Reading substitutions in a minibinder for a PadR family regulator

The target, a PadR family transcriptional regulator from Enterobacterales: MAMFNPFDDEDETCFHMAGRHHGGPFGAGRGGRGDFFGNGGRPTFLRGRKFSADELQLLLLALLEENASYGYELIKRLDEKSAGFYKPSPGVVYPALTWLEDVGYVTVTQEGTRKRYALAAEGTAWLAENRAMADAIMARLDHFAQQMNTMTEAMREAPTDFDPALRDAVAELRHQIHARHQSDPEVQRQMVTVLQTAIEALKKLPL

The starting design, a two-helix minibinder of 76 residues: SKKLRRRLQEIIFENKEELDNLFMDKPEIVQEVEEAMDEGDSEELEEKMDELLDVMEDIEETYKFLQMFQRALARL

The two are predicted to dock like this:
């Protein structure tokens, strides 16, 4: 699928606002874990796997401090920095960028059909005021990357779960089931019987 | 491979601790939702419901992540 087409990315919405709680500016985000700047209540700082709206905003500013970027590049940079752990959708990143522009922390230059984001003076100042928090968020991202890299190393050392022939057989089975998923009820019933027979045969194999 | 097994065990332990911490947050957040409902503060209720959903999502993602590492360790 075309990676430069934000509309295509927005149309792939099974994740549908998994970041649905990115409410907006720090302290004005009405949802979730956006209140990490000492506003009282529970400590919400750097908990869980997800980044709150406020954390994502700091993360984007820290990335832009390194280099001005297009929105799609920021998504790619987050994916790369986290070794695949965190690849936010366009539906999460672009509203955050719009908010950062609205409050004056980033500037936007229109370059054809794409917007290039750069850190503005007010964003630089705000990032400096929140340096400890930004550094902690970046360290958390790096920590996730190290865990993902450990997983990759483990997969290299572990035996393959599937023989290539087994993998291909499973893929072909899936294809044949999908080809008939809208068949009449009698065909569907027969498919269930076939699958149950195969499952019972597999259960007899040693573990 | 002993070193890799140890690193996986450490990651699994860290993620189990994180999962426990997330579960400790859930009862408190539910209490806050109930209090916002009783007070009729619709804005606070929306905020607390969003916090609850965030915690629930974090629990699910942490559990999936933990399962990934547990499976990797079992294969070594």
């Amino acid at each position: 699928m075309a990676m430069f087409n934000p509309f295509d990315d927005e149309d792939e919405t099974c994740f549908h606002m998994a970041g649905r709680h990115h409410g907006g500016p720090f302290g004005a985000g009405r949802g979730g874990r956006g209140d990490f700047f000492g506003n009282g209540g529970r400590p919400t700082f750097l908990r869980g796997r997800k980044f709150s709206a406020d954390e994502l905003q700091l993360l984007l500013l820290a990335l832009l401090e390194e280099n001005a970027s297009y929105g799609y590049e920021l998504i790619k940079r987050l994916d790369e920095k986290s070794a695949g752990f965190y690849k936010p959708s366009p539906g999460v990143v672009y509203p955050a960028l719009t908010w950062l522009e609205d409050v004056g922390y980033v500037t936007v230059t229109q370059e054809g059909t794409r917007k290039r984001y750069a850190l503005a003076a007010e964003g630089t100042a705000w990032l400096a005021e929140n340096r400890a928090m930004a550094d902690a968020i970046m360290a958390r991202l790096d920590h996730f990357a190290q865990q993902m890299n450990t997983m990759t190393e483990a997969m290299r050392e572990a035996p393959t779960d599937f023989d290539p022939a087994l993998r291909d057989a499973v893929a072909e089975l899936r294809h044949q089931i999908h080809a008939r998923h809208q068949s009449d009820p009698e065909v569907q019933r027969q498919m269930v019987t076939v699958l149950q027979t195969a499952i019972e045969a597999l259960k007899k194999l040693p573990l | 491979s002993k070193k890799l097994r140890r690193r996986l065990q450490e990651i699994i332990f860290e993620n189990k601790e994180e999962l426990d911490n997330l579960f400790m947050d859930k009862p408190e957040i539910v209490q806050e939702v109930e209090e916002a409902m009783d007070e009729g503060d619709s804005e606070e209720l929306e905020e607390k419901m969003d916090e609850l959903l965030d915690v629930m999502e974090d629990i699910e993602e942490t559990y999936k992540f933990l399962q990934m590492f547990q499976r990797a360790l079992a294969r070594l």

The site on the target has a helical part, His143 to Glu157, where methionines and an alanine lie among polar side chains. Loops supply Phe85 and a basic stretch containing Arg47, Arg49 and Lys50. All structures and binding effects here are inferred by computation, not observed. Each variant is compared with the template, the best design up to that point.

1. What happens with alanine in place of Leu8, glutamine in place of Glu18 and methionine in place of Leu53? Leu8 rests on the target's Thr150 and Ala154, Glu18 hydrogen-bonds to its Gly48 backbone, and Leu53 has no regular partner. Result: The variant is far inferior by the score, and its placement is uncertain. Alanine may leave a gap against the target helix, though any of the three could contribute.

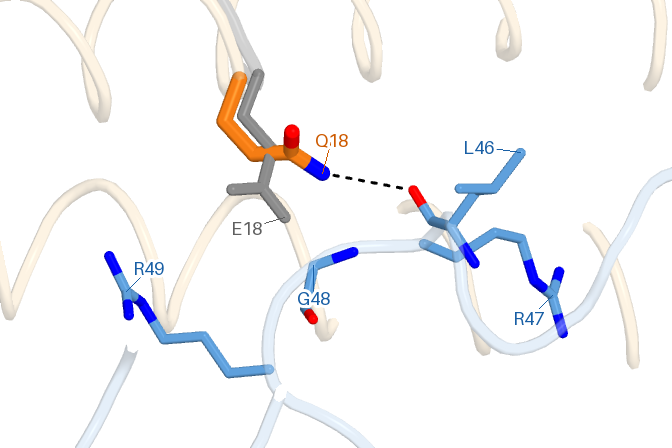
Glutamine in place of Glu18 near the target's Arg47, Gly48 and Arg49, with the old side chain gray, the new one orange and target residues blue. These views use one predicted model apiece and draw its polar contacts as dashes; the discussion ignores those that don't recur across predictions.

2. Does aspartate in place of Glu28, which forms a salt bridge with the target's Arg42, make a difference? Result: The score is about level, and the template stays. The shorter acid loses its partner, the binder moves, and Asp54 and Asp58 leave the target's Arg33. These links seem dispensable.

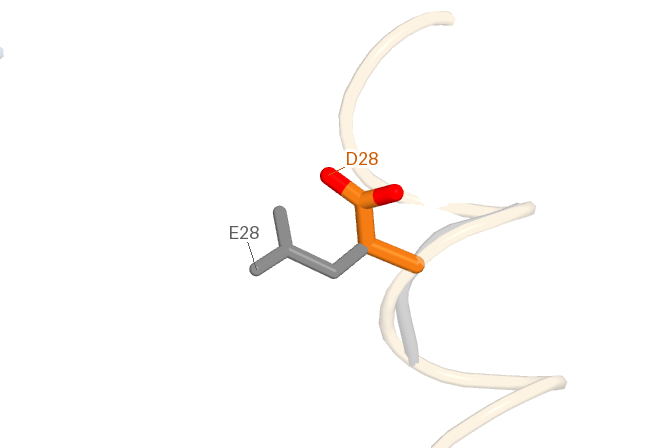
Aspartate in place of Glu28, with no target residue near enough to draw.

3. How about lysine in place of Ile11, aspartate in place of Glu47 and phenylalanine in place of Leu53? Ile11 lies against the target's Gln147 and Thr150, Glu47 against its Arg30, and Leu53 is free. Result: This combination is inferior by the score, with no dependable pose. Putting a charge where a branched hydrocarbon sat is one plausible cause.

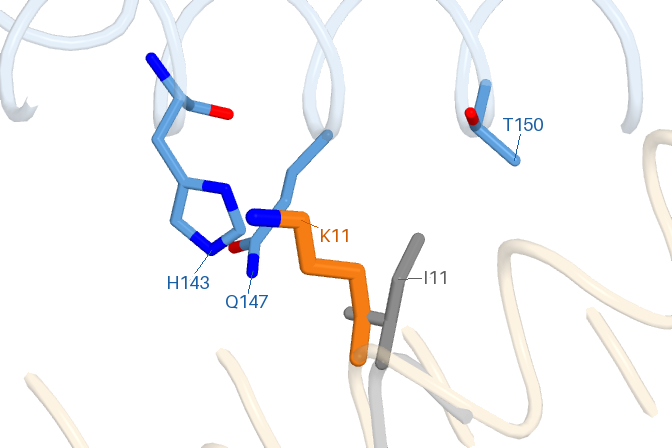
Lysine in place of Ile11, with the target's His143, Gln147 and Thr150.

4. What follows from phenylalanine in place of Leu8, asparagine in place of Glu14 and alanine in place of Glu43? Leu8 covers the target's Thr150 and Ala154, Glu14 hydrogen-bonds to its His143 and Gln147, and Glu43 pairs with its Arg30. Result: By the score it is far inferior, and cannot be reliably placed. The ring may crowd the helix, or asparagine may fall short of its partners.

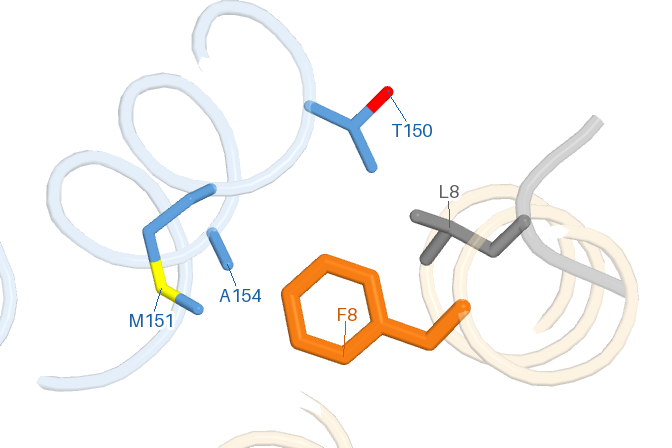
Phenylalanine in place of Leu8, beside the target's Thr150, Met151 and Ala154.

5. What of isoleucine in place of Asn15 and methionine in place of Lys16? Asn15 hydrogen-bonds to the target's Arg49, while Lys16 makes no lasting contact. Result: The pair is inferior by the score and leaves the pose in doubt. Isoleucine's side chain cannot hydrogen-bond, which may explain the decline.

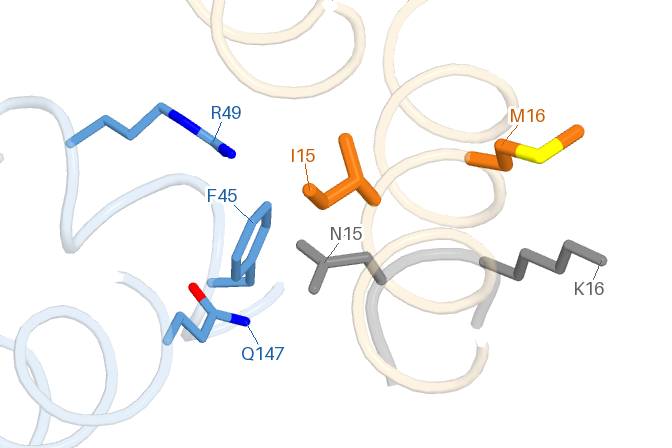
Isoleucine in place of Asn15 and methionine in place of Lys16, with the target's Phe45, Arg49 and Gln147.

6. What does arginine in place of Glu14, the hydrogen-bond partner of the target's His143 and Gln147, do alone? Result: It is inferior by the score, with an unsettled binding position. Arginine reverses the charge and donates hydrogen bonds where glutamate accepts them. Since asparagine also appears in an inferior variant, both reach and accepting ability may matter here.

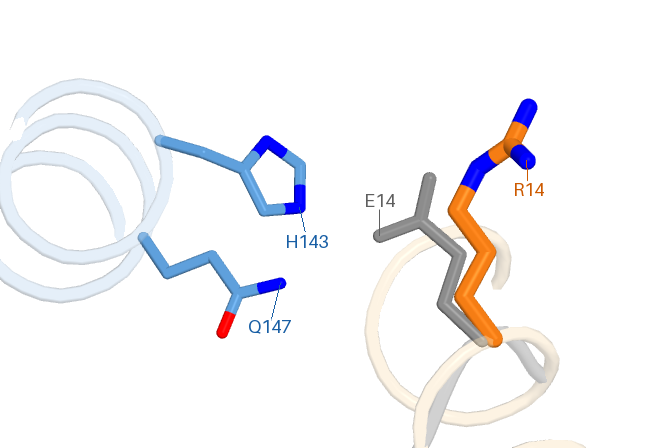
Arginine in place of Glu14, near the target's His143 and Gln147.

7. How does the binder fare with glutamate in place of both Asp50 and Phe65? Asp50 grazes the target's Gly32, while Phe65 nestles among its Arg49, Phe85, Gln147 and Met148. Result: The score rates it inferior, and no trustworthy pose emerges. The likelier cause is a carboxylate replacing a ring in partly nonpolar surroundings.

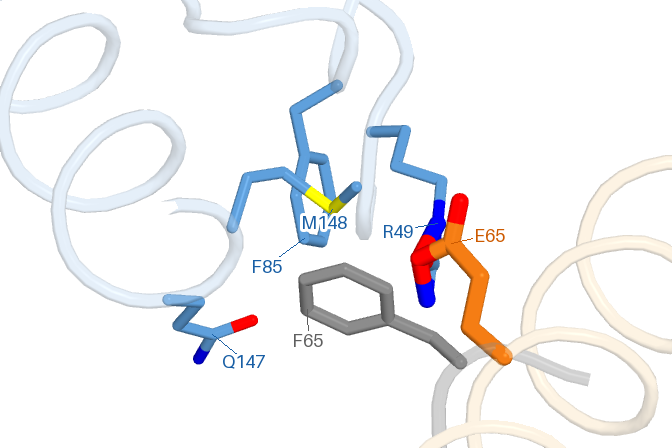
Glutamate in place of Phe65, among the target's Arg49, Phe85, Gln147 and Met148.

8. What comes of methionine in place of Leu4 and tyrosine in place of Arg7? Leu4 touches the target's Glu153, Ala154 and Glu157, and Arg7 leans on and hydrogen-bonds to its Thr150. Result: Far inferior by the score, this variant has no reliable placement. A longer chain and a rigid ring may fit poorly against the helix, but their effects cannot be separated.

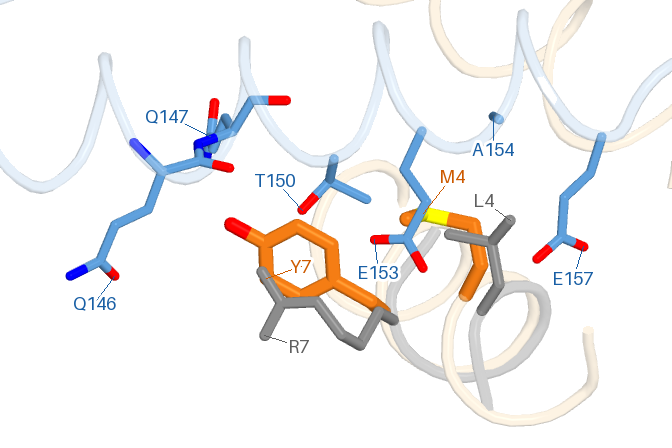
Methionine in place of Leu4 and tyrosine in place of Arg7, along the target's Thr150, Glu153, Ala154 and Glu157.

9. And lysine in place of Arg7, the residue hydrogen-bonded to the target's Thr150? Result: The score is essentially unchanged, so arginine stays. In a shifted pose, lysine only brushes the target's Thr150 and Glu153. The hydrogen bond appears optional, at least when a flexible, positive side chain remains.

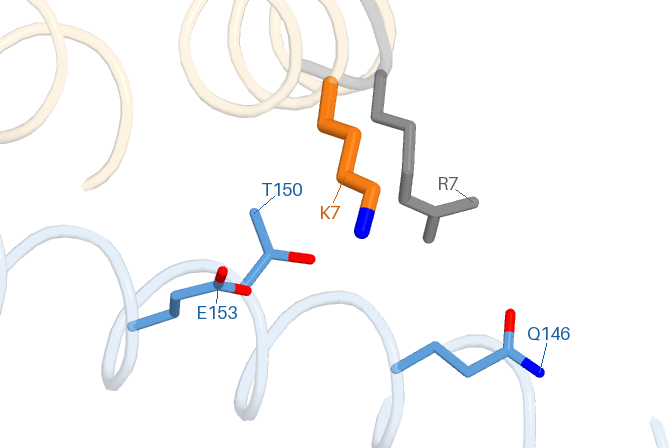
Lysine in place of Arg7, near the target's Gln146, Thr150 and Glu153.

10. What happens with tyrosine in place of Leu4 and methionine in place of Leu76? Leu4 meets the target's Glu153, Ala154 and Glu157, and Leu76 its Glu157 and Ala158. Result: The variant is far inferior by the score, its pose unresolved. Both substitutions face the end of the target helix, which may have little room for a large ring.

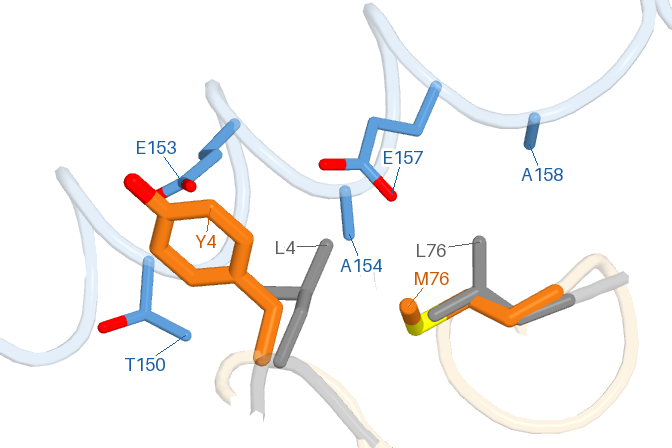
Tyrosine in place of Leu4 and methionine in place of Leu76, around the target's Ala154, Glu157 and Ala158.

11. Does glutamate in place of Leu53, which has no regular contact with the target, matter? Result: It is superior by the score and becomes the template. Glu53 just reaches the target's His21, and the binder shifts, giving up contacts with Arg33 and a salt bridge to Arg47. The contacts do not explain the gain, though an acid may suit the basic loops nearby better than a hydrocarbon.

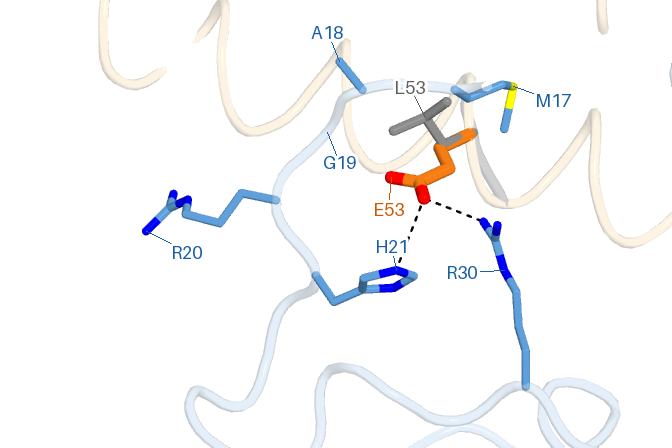
Glutamate in place of Leu53, near the target's Arg20, His21 and Arg30.

12. What about glutamate in place of Asp50 and isoleucine in place of Phe69? Asp50 now has no partner, and Phe69 lies on the target's Gln147 and Met151. Result: By the score, the pair is inferior. Glu50 is also unpartnered and Ile69 scarcely reaches the target's Met151. As the pose moves, the binder's Ala72 leaves Met151 and its Leu76 leaves Glu157. The broad ring probably supports packing along this end of the helix.

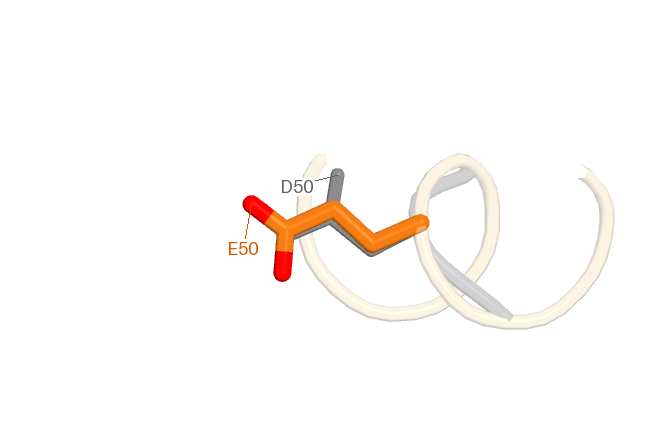
Glutamate in place of Asp50, with no target residue within drawing range.

13. What changes with asparagine in place of Asp50 and tyrosine in place of Phe65? Asp50 is free, while in this template Phe65 contacts the target's Phe45, Phe85, Phe144, Gln147 and Met148. Result: This variant is superior by the score, and both substitutions carry forward. Asn50 finds no partner, and Tyr65 settles on the target's Arg49 and Met148 in an altered pose. Tyrosine keeps the ring that glutamate lacked and adds a polar tip, which may suit this mixed surface, but the narrower contacts do not account for the gain.

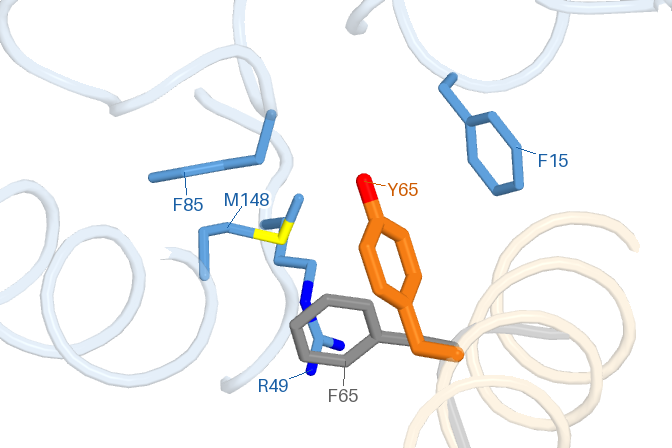
Tyrosine in place of Phe65, with the target's Phe15, Arg49, Phe85 and Met148.

14. How do threonine in place of Leu4 and asparagine in place of Asp58 fare? Leu4 sits on the target's Glu153, Ala154 and Glu157, and Asp58 bridges to its Arg33 and Lys50. Result: Superior by the score, this is the next template. With the pose adjusted, Thr4 rests on the target's Ala154 and hydrogen-bonds to Glu157, while Asn58 hydrogen-bonds to its Arg47 backbone. Unlike methionine or tyrosine, threonine offers a hydroxyl on a compact side chain, though either new bond could be helping.

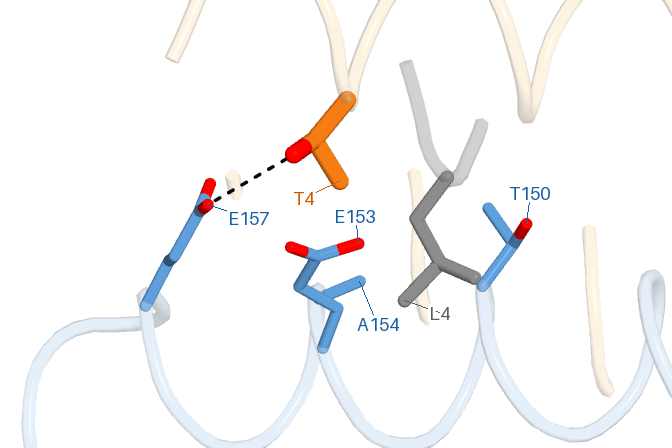
Threonine in place of Leu4, facing the target's Glu153, Ala154 and Glu157.

15. What is the effect of aspartate in place of Leu22, arginine in place of Glu39 and threonine in place of Ser42? Leu22 skims the target's Arg47, and the other two have no consistent contact. Result: The score rates the trio superior, and all three are kept. Asp22 forms a salt bridge with the target's Arg47, while Arg39 and Thr42 stay unengaged. The binder repositions, its Asp54 hydrogen-bonding to the Arg47 backbone and its Val55 resting against that residue. Enclosing the arginine is a plausible source of the gain.

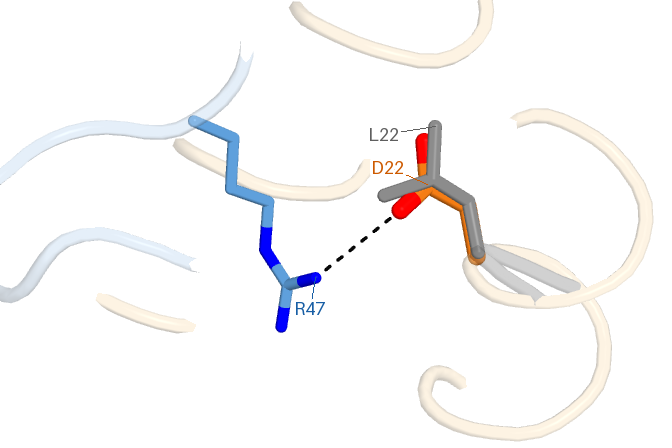
Aspartate in place of Leu22, beside the target's Arg47.

16. What follows from aspartate in place of Asn50, proline in place of Asp54 and tyrosine in place of Glu57? Asn50 grazes the target's Arg20 and His21, and Glu57 lies on its Lys50. Asp54 touches the target's Leu46, bridges to Arg47 and Lys50, and hydrogen-bonds to the Arg47 backbone. Result: The variant is far inferior by the score. Tyr57 still meets the target's Lys50, but Asp50 and Pro54 have no partners, and Val55 and Asn58 slip off its Arg47. Proline is the chief suspect, since it removes a well-connected acid and tends to disrupt helices.

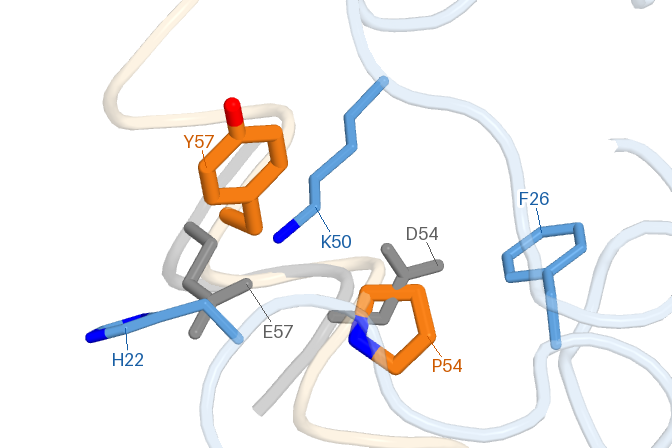
Proline in place of Asp54 and tyrosine in place of Glu57, with the target's His22, Phe26 and Lys50.

17. What about leucine in place of Glu46, tyrosine in place of Glu51 and aspartate in place of Glu57? Glu46 is free, Glu51 brushes the target's Arg47, and Glu57 rests on its Lys50. Result: It is inferior by the score. The binder's Leu46 finds no partner, Tyr51 lands on the target's Thr44 and Leu46, and Asp57 hardly reaches Lys50. In the shifted pose, Glu18 gains a salt bridge to the target's Arg47, but Asp54 loses its hold there, which may outweigh the new contacts.

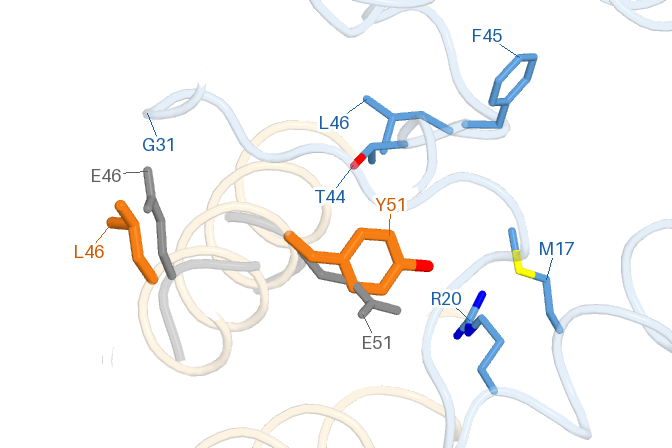
Tyrosine in place of Glu51 and leucine in place of Glu46, near the target's Arg20, Thr44 and Leu46.

The best design overall is variant 15, far superior to the start by the score and with a confidently predicted interface: SKKTRRRLQEIIFENKEELDNDFMDKPEIVQEVEEAMDRGDTEELEEKMNELEDVMENIEETYKYLQMFQRALARL

It carries Thr4, Asp22, Arg39, Thr42, Asn50, Glu53, Asn58 and Tyr65. Only Glu53 is tested on its own.

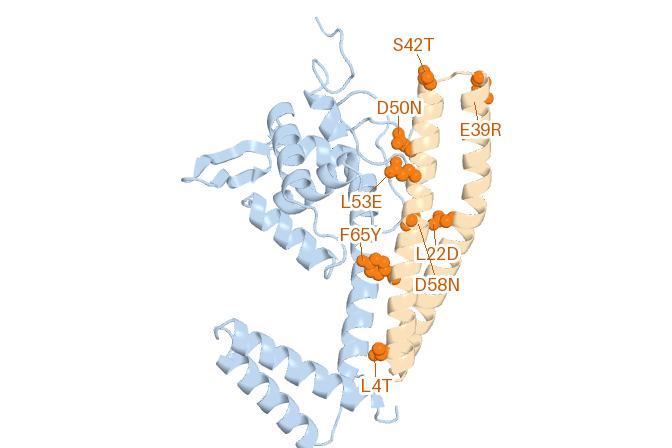
The final complex, with the target pale blue, the binder pale orange and side chains that differ from the start as orange spheres.

What, then, does this target want? Along its helix, the predictions favor compact, polar Thr4 by Glu157, medium-sized aliphatic Leu8 and Ile11 over Thr150, and Glu14 accepting hydrogen bonds from His143 and Gln147. They favor aromatic rings at binder positions 65 and 69, against the target's Met148 and Met151, with the binder's Met68 and Leu76 extending the packing.

At the basic loop, they favor acids and amides on the binder: Asp22, Asp25, Asp54 and Asn58 around the target's Arg47, Asn15 at Arg49, and Glu57 at Lys50. Glutamate is also preferred to leucine at binder position 53, whereas Glu28's salt bridge and Arg7's hydrogen bond seem expendable.

The predictions disfavor arginine at binder position 14. More tentatively, because these substitutions come in groups, they argue against bulk at 4, resizing 8, charge at 11 or 65, a hydrocarbon at 15, losing the ring at 69, and proline at 54.